# Side-chain swaps in a minibinder against a Vibrio tRNA methyltransferase

The target was tRNA (adenine-N(6)-)-methyltransferase from Vibrio.

Target sequence: MQHQALIERIPQLLEPDGVASFILPKAEGEDFIVLAKQAGLFVGRYCQVQPTTEKPVHRLLFELHLSPCLPVETRLVIREQQGYSEAFCQLTRDFYLKMS

Starting binder sequence: DEEEEERREIFALFGGMLAETLRERGVATPERIDELRRLVPALFRRAREARIRPENLALVPIMSRDGRVPGMAAIDLGRSLRILPVDPADLERR

Predicted structure:
């Protein structure tokens, strides 16, 4: 129910072509997305994040829009055998100074 | 410590997603990237001061059609609903 209150606020916070961006634990993110779709919001980018290739998805990274958009589903693994994955380093290159 | 490393990973992932949105819209100028580098950490620090756990943190960027981000709110999903806006004017004084 607390997610519903936030979902009702999103249209008030966004310009018509703005995005609301989220990073949430998997289960909470899945519940949040269901409620958002029921309220008429649209999922754009949607990324499932795994800590390693051997561990399950533990977080969702996603965007909500006020108008219809093309959903783009991806998956990201944070760490591989040699440390941070190439995908993680590329995504975070402007914010994470020590990528090893 | 492991909690701080996780917070840094969450911050970097979220900032990276926002920067990628700027790039997809063709408006990822150095000035806009530098603005995100100031806004995202400021929101993270505000959320830490408000004791919002990283796993309950939602950031809601207000992005204009030309890719400017005049404001960004931090929301605590674990406390009903709490909006902690970052004042872009304070960040622009730097």
């Amino acid at each position: 129910m607390q997610h519903q209150a936030l979902i009702e606020r999103i249209p008030q916070l966004l310009e018509p072509d703005g995005v609301a961006s989220f990073i949430l634990p998997k289960a909470e993110g899945e519940d949040f997305i269901v409620l958002a779709k029921q309220a008429g919001l649209f999922v754009g980018r949607y990324c499932q994040v795994q800590p390693t290739t051997e561990k399950p998805v533990h977080r969702l990274l996603f965007e909500l829009h006020l108008s219809p958009c093309l959903p783009v589903e991806t998956r990201l693994v944070i760490r591989e055998q040699q440390g941070y994955s190439e995908a993680f380093c590329q995504l975070t290159r402007d914010f994470y100074l020590k990528m090893s | 410590d492991e909690e701080e490393e996780e917070r840094r990973e969450i911050f970097a992932l979220f900032g990276g997603m926002l920067a990628e949105t700027l790039r997809e819209r063709g408006v990822a100028t150095p000035e806009r990237i530098d603005e995100l580098r100031r806004l995202v950490p400021a929101l993270f620090r505000r959320a830490r001061e408000a004791r919002i756990r990283p796993e309950n943190l939602a950031l809601v960027p207000i992005m204009s059609r030309d890719g400017r981000v005049p404001g960004m709110a931090a929301i605590d999903l674990g406390r009903s609903l709490r909006i902690l806006p970052v004042d872009p004017a304070d960040l622009e004084r730097r």

Nothing was measured experimentally: all structures and effects on binding were computational predictions.

## Trial 1: A19K

The A19K swap left predicted affinity about the same and was not kept. Ala19, in the binder's first helix, had only grazed target Asp94 and Phe95. Lysine lay against both and formed a salt bridge with Asp94, but binder Arg23 lost its own bridge to that residue. One ion pair may simply have replaced another.

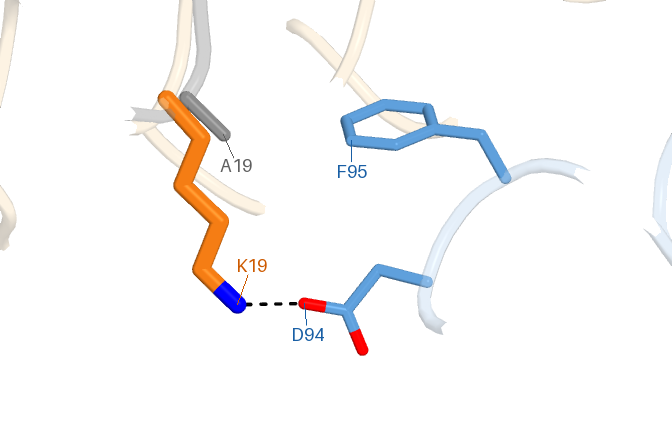
A19K beside target Asp94 and Phe95, with the old side chain gray, the new one orange and target residues blue. Here and below, any dashes link polar atoms that lie close in one sampled model; the text goes by what most predictions agree on, which may be fewer bonds.

## Trial 2: E6K

Predicted affinity held steady with E6K, and the working design kept Glu6. Reversing this charge in the first helix removed a salt bridge to target Arg59, and the lysine found no lasting partner. A new bridge between binder Arg68 and target Glu15 may have compensated, or the original pair may have contributed little.

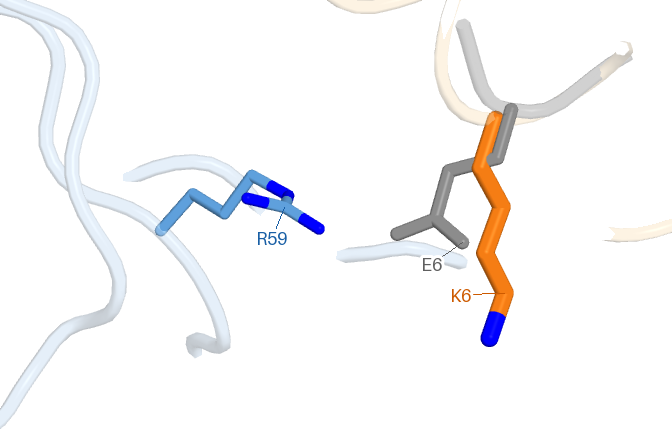
E6K with target Arg59.

## Trial 3: E55D

E55D made no appreciable difference to predicted affinity and was set aside. Binder Glu55 sat in a loop, brushing target Pro25, Glu28 and Arg59. The shorter aspartate retained the charge and faint contact with Pro25 and Arg59, so there was probably little to gain or lose.

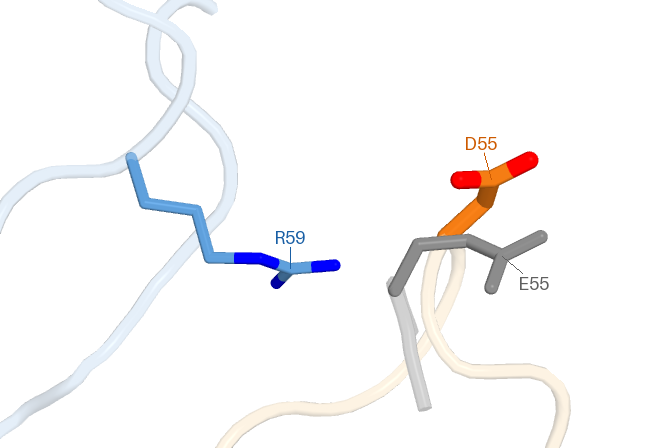
E55D near target Arg59, with the old binder laid onto the new pose.

## Trial 4: L36F

With L36F, predicted affinity was essentially unchanged, so leucine stayed. Both side chains rested against target Phe95 from the binder's second helix. The aromatic ring reached no additional partner, which suggested that leucine already supplied what this hydrophobic contact could offer.

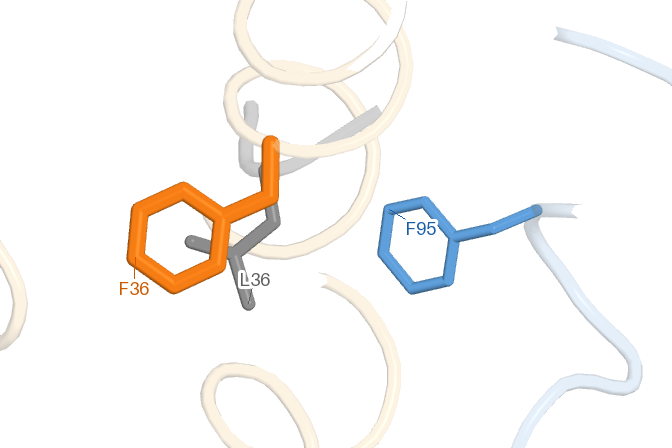
L36F with target Phe95.

## Trial 5: N56D

N56D neither increased nor decreased predicted affinity noticeably, and it was dropped. This binder loop position made no persistent target contact as either asparagine or aspartate. The added negative charge presumably lay too far from a partner to matter.

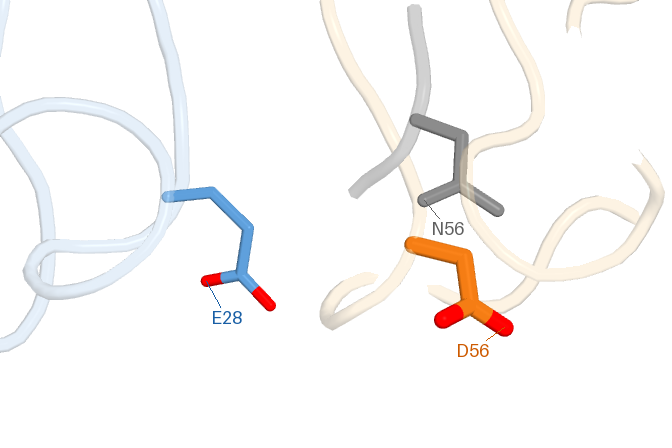
N56D with target Glu28.

## Trial 6: R37A

R37A increased predicted affinity and entered the working design. Arg37, in the binder's second helix, had lain against target Asp94 and Phe95, forming a salt bridge with Asp94 and a hydrogen bond to its backbone. Alanine gave these up and touched target Lys98 instead.

Elsewhere, binder Ala12 met target Phe95, binder Thr21 met target Val19, and binder Arg25 paired with target Asp17, although some other packing was lost. Removing the long side chain may have let the target's C-terminal stretch settle more comfortably against the binder.

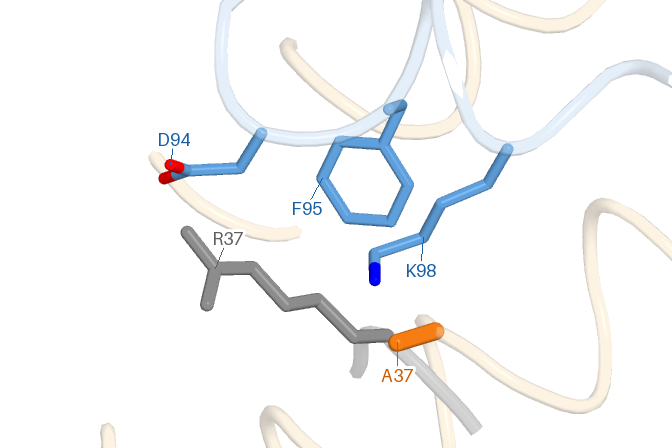
R37A with target Asp94, Phe95 and Lys98.

## Trial 7: R8L

Predicted affinity decreased with R8L, and the swap was discarded. From the first helix, binder Arg8 had contacted target Tyr96 and Met99 and donated a hydrogen bond to the Met99 backbone. Leucine preserved the packing, but its side chain could not form that bond. The polar link probably helped to secure the target's tail.

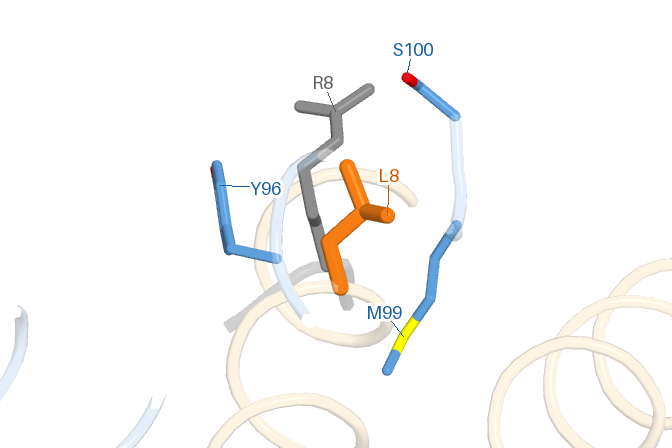
R8L with target Tyr96, Met99 and Ser100.

## Trial 8: G15E

G15E caused a large decrease in predicted affinity, leaving the working design unchanged. Gly15, in the binder's first helix, had scarcely reached target Phe95, whereas glutamate pressed against it. Meanwhile, binder Arg8 lost its contact with target Tyr96 and its hydrogen bond to the target Met99 backbone. In this version of the binder, making room for a side chain may have disturbed the target's tail.

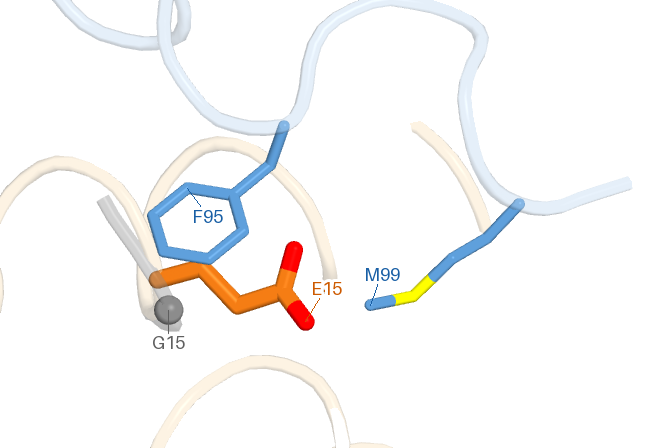
G15E with target Phe95 and Met99.

## Trial 9: F44R

The F44R swap decreased predicted affinity and was not adopted. Phe44, in the binder's second helix, had lain against target Met99 and Ser100. Arginine still touched Met99 and hydrogen-bonded to the backbone of both, but contacts elsewhere disappeared, including that of binder Phe14 with target Phe22. Here, the new polar bonds apparently did not repay the lost packing.

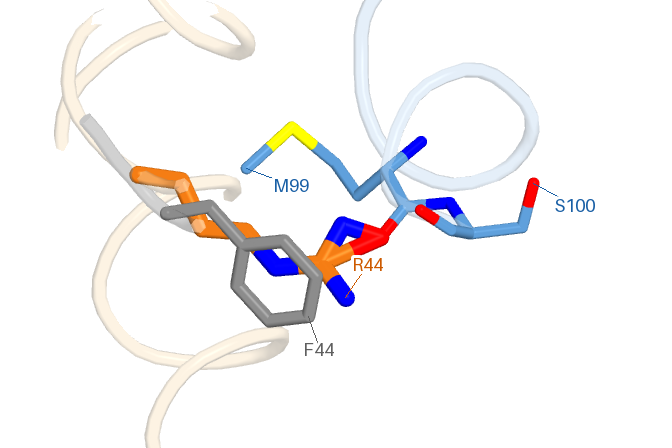
F44R with target Met99 and Ser100.

## Trial 10: R45Y/P61R/I75V

Together, R45Y/P61R/I75V increased predicted affinity, and all three swaps were carried forward. In the binder's second helix, Tyr45 hydrogen-bonded to the backbone of target Lys98 and Ser100, which arginine had only skimmed. In its first strand, Pro61 had contacted target Leu13, Ala20 and Phe22, while Arg61 instead made a backbone-to-backbone hydrogen bond with target Ser21. Position 75, in the binder's second strand, had no stable target contact before or after.

Replacing proline supplied a backbone NH, which plausibly improved pairing with the target's strand. Because the swaps came together, however, none could be credited individually.

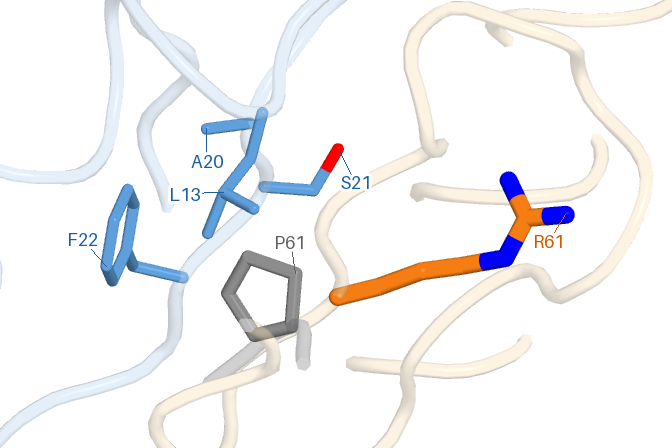
P61R with target Leu13, Ala20, Ser21 and Phe22.

## Trial 11: L81F

An increase in predicted affinity followed L81F, which joined the working design. This binder loop residue contacted target Gln2 both before and after. Elsewhere, binder Arg25 gained contact with target Val19, and binder Ile33 lost contact with target Asp94. The flat ring may have offered the glutamine a broader surface, but the contacts did not clearly explain the gain.

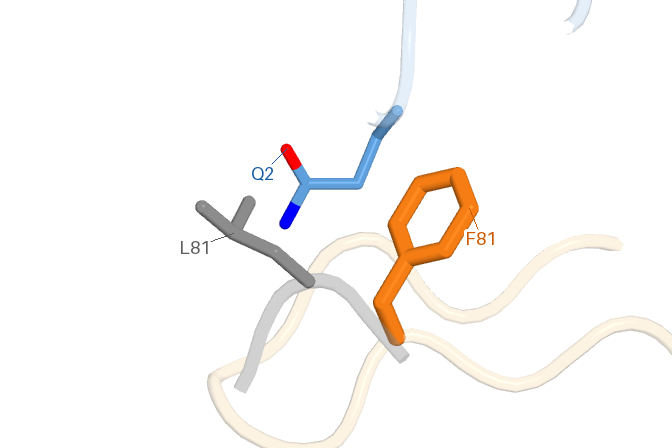
L81F near target Gln2, with the old binder laid onto the new pose.

## Trial 12: G15E

Made again on the updated working design, G15E increased predicted affinity and was retained. As in trial 8, glutamate lay against target Phe95 where glycine had hardly reached, and binder Arg8 lost contact with target Tyr96. This time, however, Arg8 kept its hydrogen bond to the target Met99 backbone.

The swaps adopted in between may have let the target's tail accommodate the added bulk. The same swap thus had opposite predicted effects in two closely related binders.

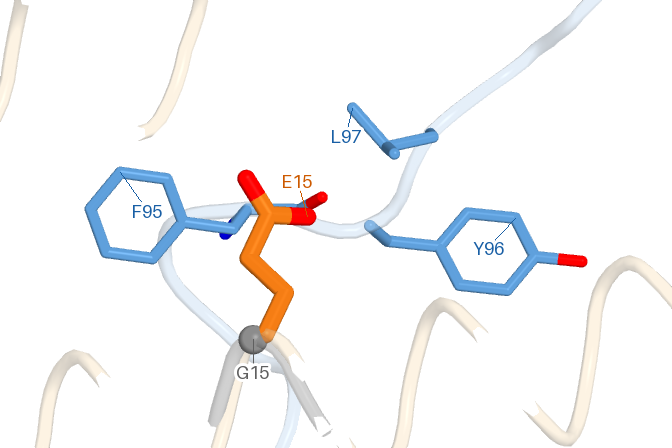
G15E with target Phe95, Tyr96 and Leu97.

## Trial 13: T21S/F44R/R61S

T21S/F44R/R61S left predicted affinity roughly level, and none of the swaps was kept. In the first helix, binder Ser21 preserved threonine's hydrogen bond to target Glu63 but lost the packing there and the bond to target Arg45. Binder Arg44 only brushed target Met99, against which phenylalanine had rested. Binder Ser61 maintained the backbone pairing with target Ser21, without arginine's additional hydrogen bond.

New hydrogen bonds from binder Glu5 and Glu9 to target Tyr84 may have offset these losses, though the individual effects could not be separated.

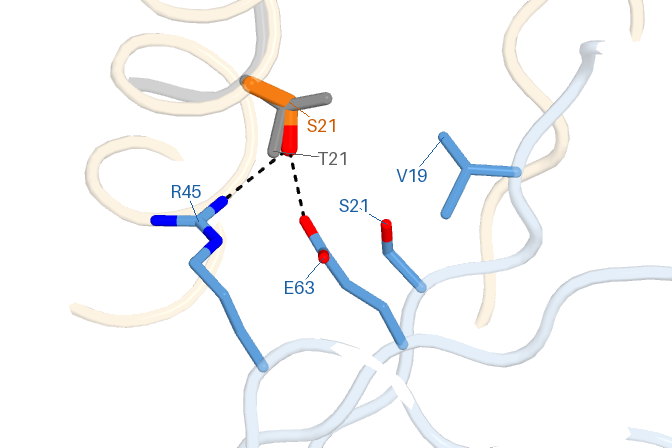
T21S with target Val19, Ser21, Arg45 and Glu63.

## Trial 14: F81W

Predicted affinity hardly moved with F81W, so the working design retained Phe81. Phenylalanine had contacted only target Gln2, while tryptophan also reached target His3, Leu6, Leu24, Glu28 and Phe32. Elsewhere, binder Pro41 parted from target Met99, and binder Arg61 lost its additional hydrogen bond to target Ser21. The wider footprint brought no net benefit, perhaps because of those losses.

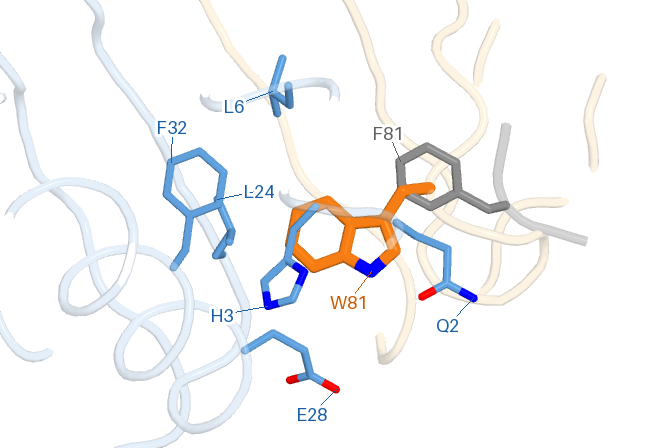
F81W with target Gln2, His3, Leu6, Leu24, Glu28 and Phe32.

## Trial 15: R8T/R61V/M63L

The combination R8T/R61V/M63L decreased predicted affinity and was rejected. Binder Thr8 lost arginine's packing and hydrogen bond with target Met99. On the binder's first strand, Val61 kept only the backbone pairing with target Ser21, while Leu63 reproduced methionine's backbone bond and packing with target Val19. Losing Arg8 was a plausible cause, in line with trial 7, but the other swaps could also have contributed.

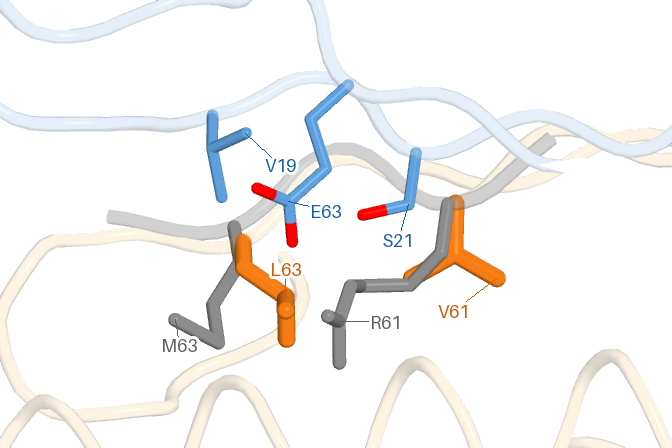
M63L and R61V with target Val19, Ser21 and Glu63.

## Trial 16: L13Y

L13Y sharply decreased predicted affinity, and leucine stayed. Binder Leu13 projected from the first helix into a hydrophobic patch formed by target Ile23, Leu61, Leu76 and Phe88. Tyrosine additionally reached target Val49, Ile78 and Leu91, but nearby binder Met17 lost contact with target Ser21 and Phe22. The larger ring probably crowded the site, and its hydroxyl may have been costly to bury among nonpolar groups.

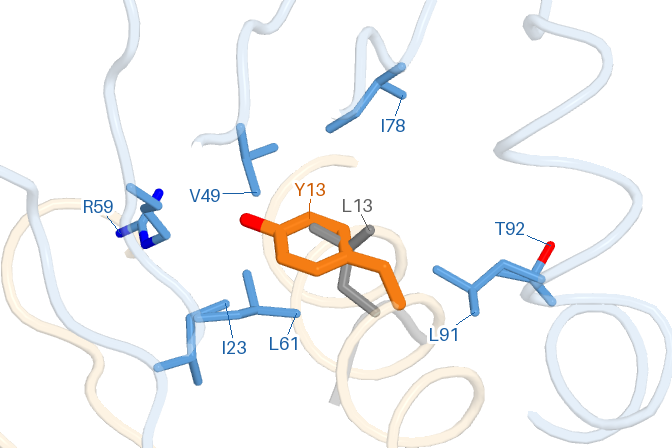
L13Y with target Ile23, Val49, Arg59, Leu61, Ile78, Leu91 and Thr92.

## Trial 17: L57E

With L57E, predicted affinity decreased greatly, and the swap was abandoned. Leu57, in the binder's first strand, had lightly touched target Ile23, Leu24 and Pro25. Glutamate made no lasting contact, and the binder shifted on the target. A charge may have been poorly tolerated beside this nonpolar stretch, or leucine may have supported the binder's own fold. Its faint target contacts alone did not explain so large an effect.

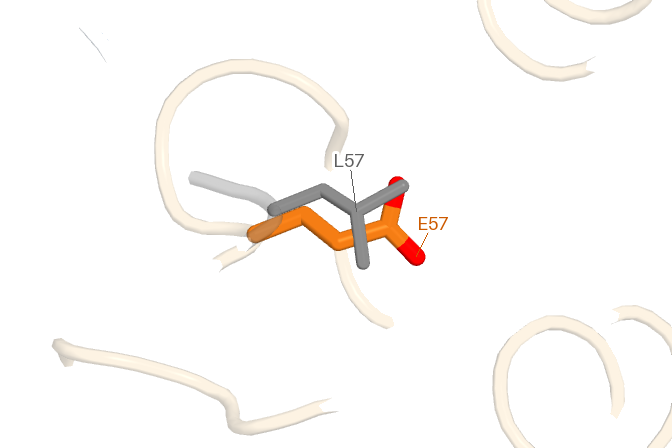
L57E, with no target residue close enough to be drawn.

## Trial 18: E15L

E15L brought a steep decrease in predicted affinity, so binder Glu15 remained. Both side chains lay against target Phe95, and that contact did not account for the difference. Farther along the first helix, binder Met17 and Thr21 lost packing with target Glu63, as did binder Glu20 with target Arg45. The branched leucine may have altered how the helix was seated.

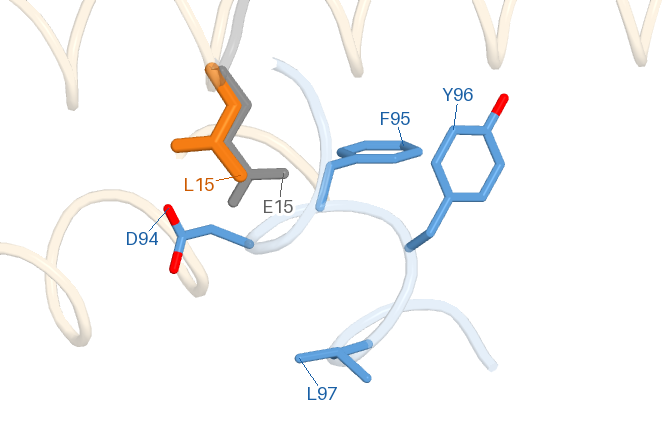
E15L with target Asp94, Phe95, Tyr96 and Leu97.

## Trial 19: R61F

Predicted affinity decreased after R61F, and the working design kept arginine. Binder Phe61 preserved the backbone pairing with target Ser21 but lacked the additional hydrogen bond. That bond had also vanished in trials 13 and 14 without a net penalty, so it was unlikely to be the whole explanation. The ring may also have disturbed binder Met17, which lost packing with target Phe22, Arg45 and Glu63.

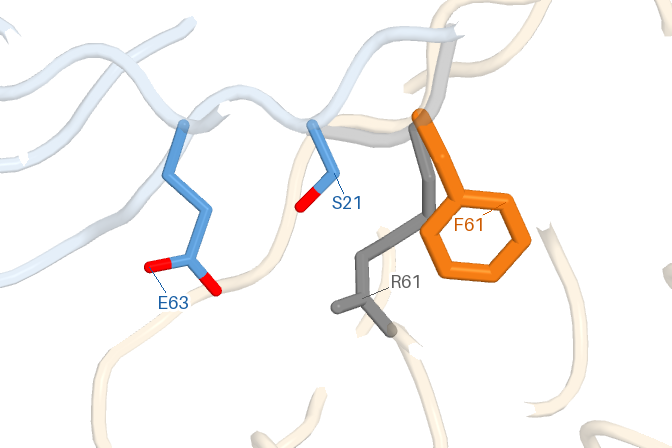
R61F with target Ser21 and Glu63.

## What the predictions favored

The best design overall emerged from trial 12 and carried G15E/R37A/R45Y/P61R/I75V/L81F. Its predicted affinity was far higher than that of the starting binder, and its interface was modelled with confidence.

Final binder sequence: DEEEEERREIFALFEGMLAETLRERGVATPERIDELARLVPALFYRAREARIRPENLALVRIMSRDGRVPGMAAVDLGRSFRILPVDPADLERR

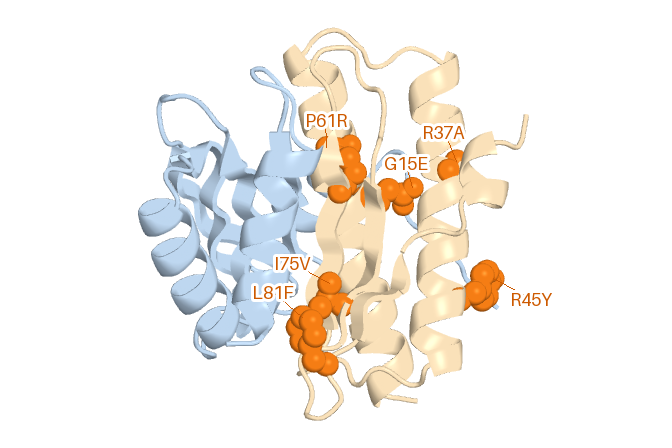
The whole final complex, with the target pale blue, the binder pale orange and side chains that differ from the start as orange spheres.

The predictions favored a first helix with a nonpolar face, formed by binder Ile10, Leu13, Phe14 and Met17, against the target surface around Ile23 and Leu61. Leucine suited binder position 13 much better than tyrosine. Polar links flanked this core: binder Arg8 held the target Met99 backbone, and acidic binder residues paired with target Arg45, Arg59 and Arg79, although the Arg59 bridge appeared dispensable.

The binder's first strand paired through the backbone of Leu59, Arg61 and Met63 with target Ile23, Ser21 and Val19. Near the target's tail, the models preferred a small alanine at binder position 37 and phenylalanine at 44. Glutamate at binder position 15 helped only after other swaps were in place. At binder position 81, phenylalanine was enough, and tryptophan added nothing.

The predictions argued against removing binder Arg8, placing tyrosine at 13, leucine at 15 or phenylalanine at 61, or introducing an acid at 57. Added contacts alone were a poor guide, since they often came at the expense of others across the interface.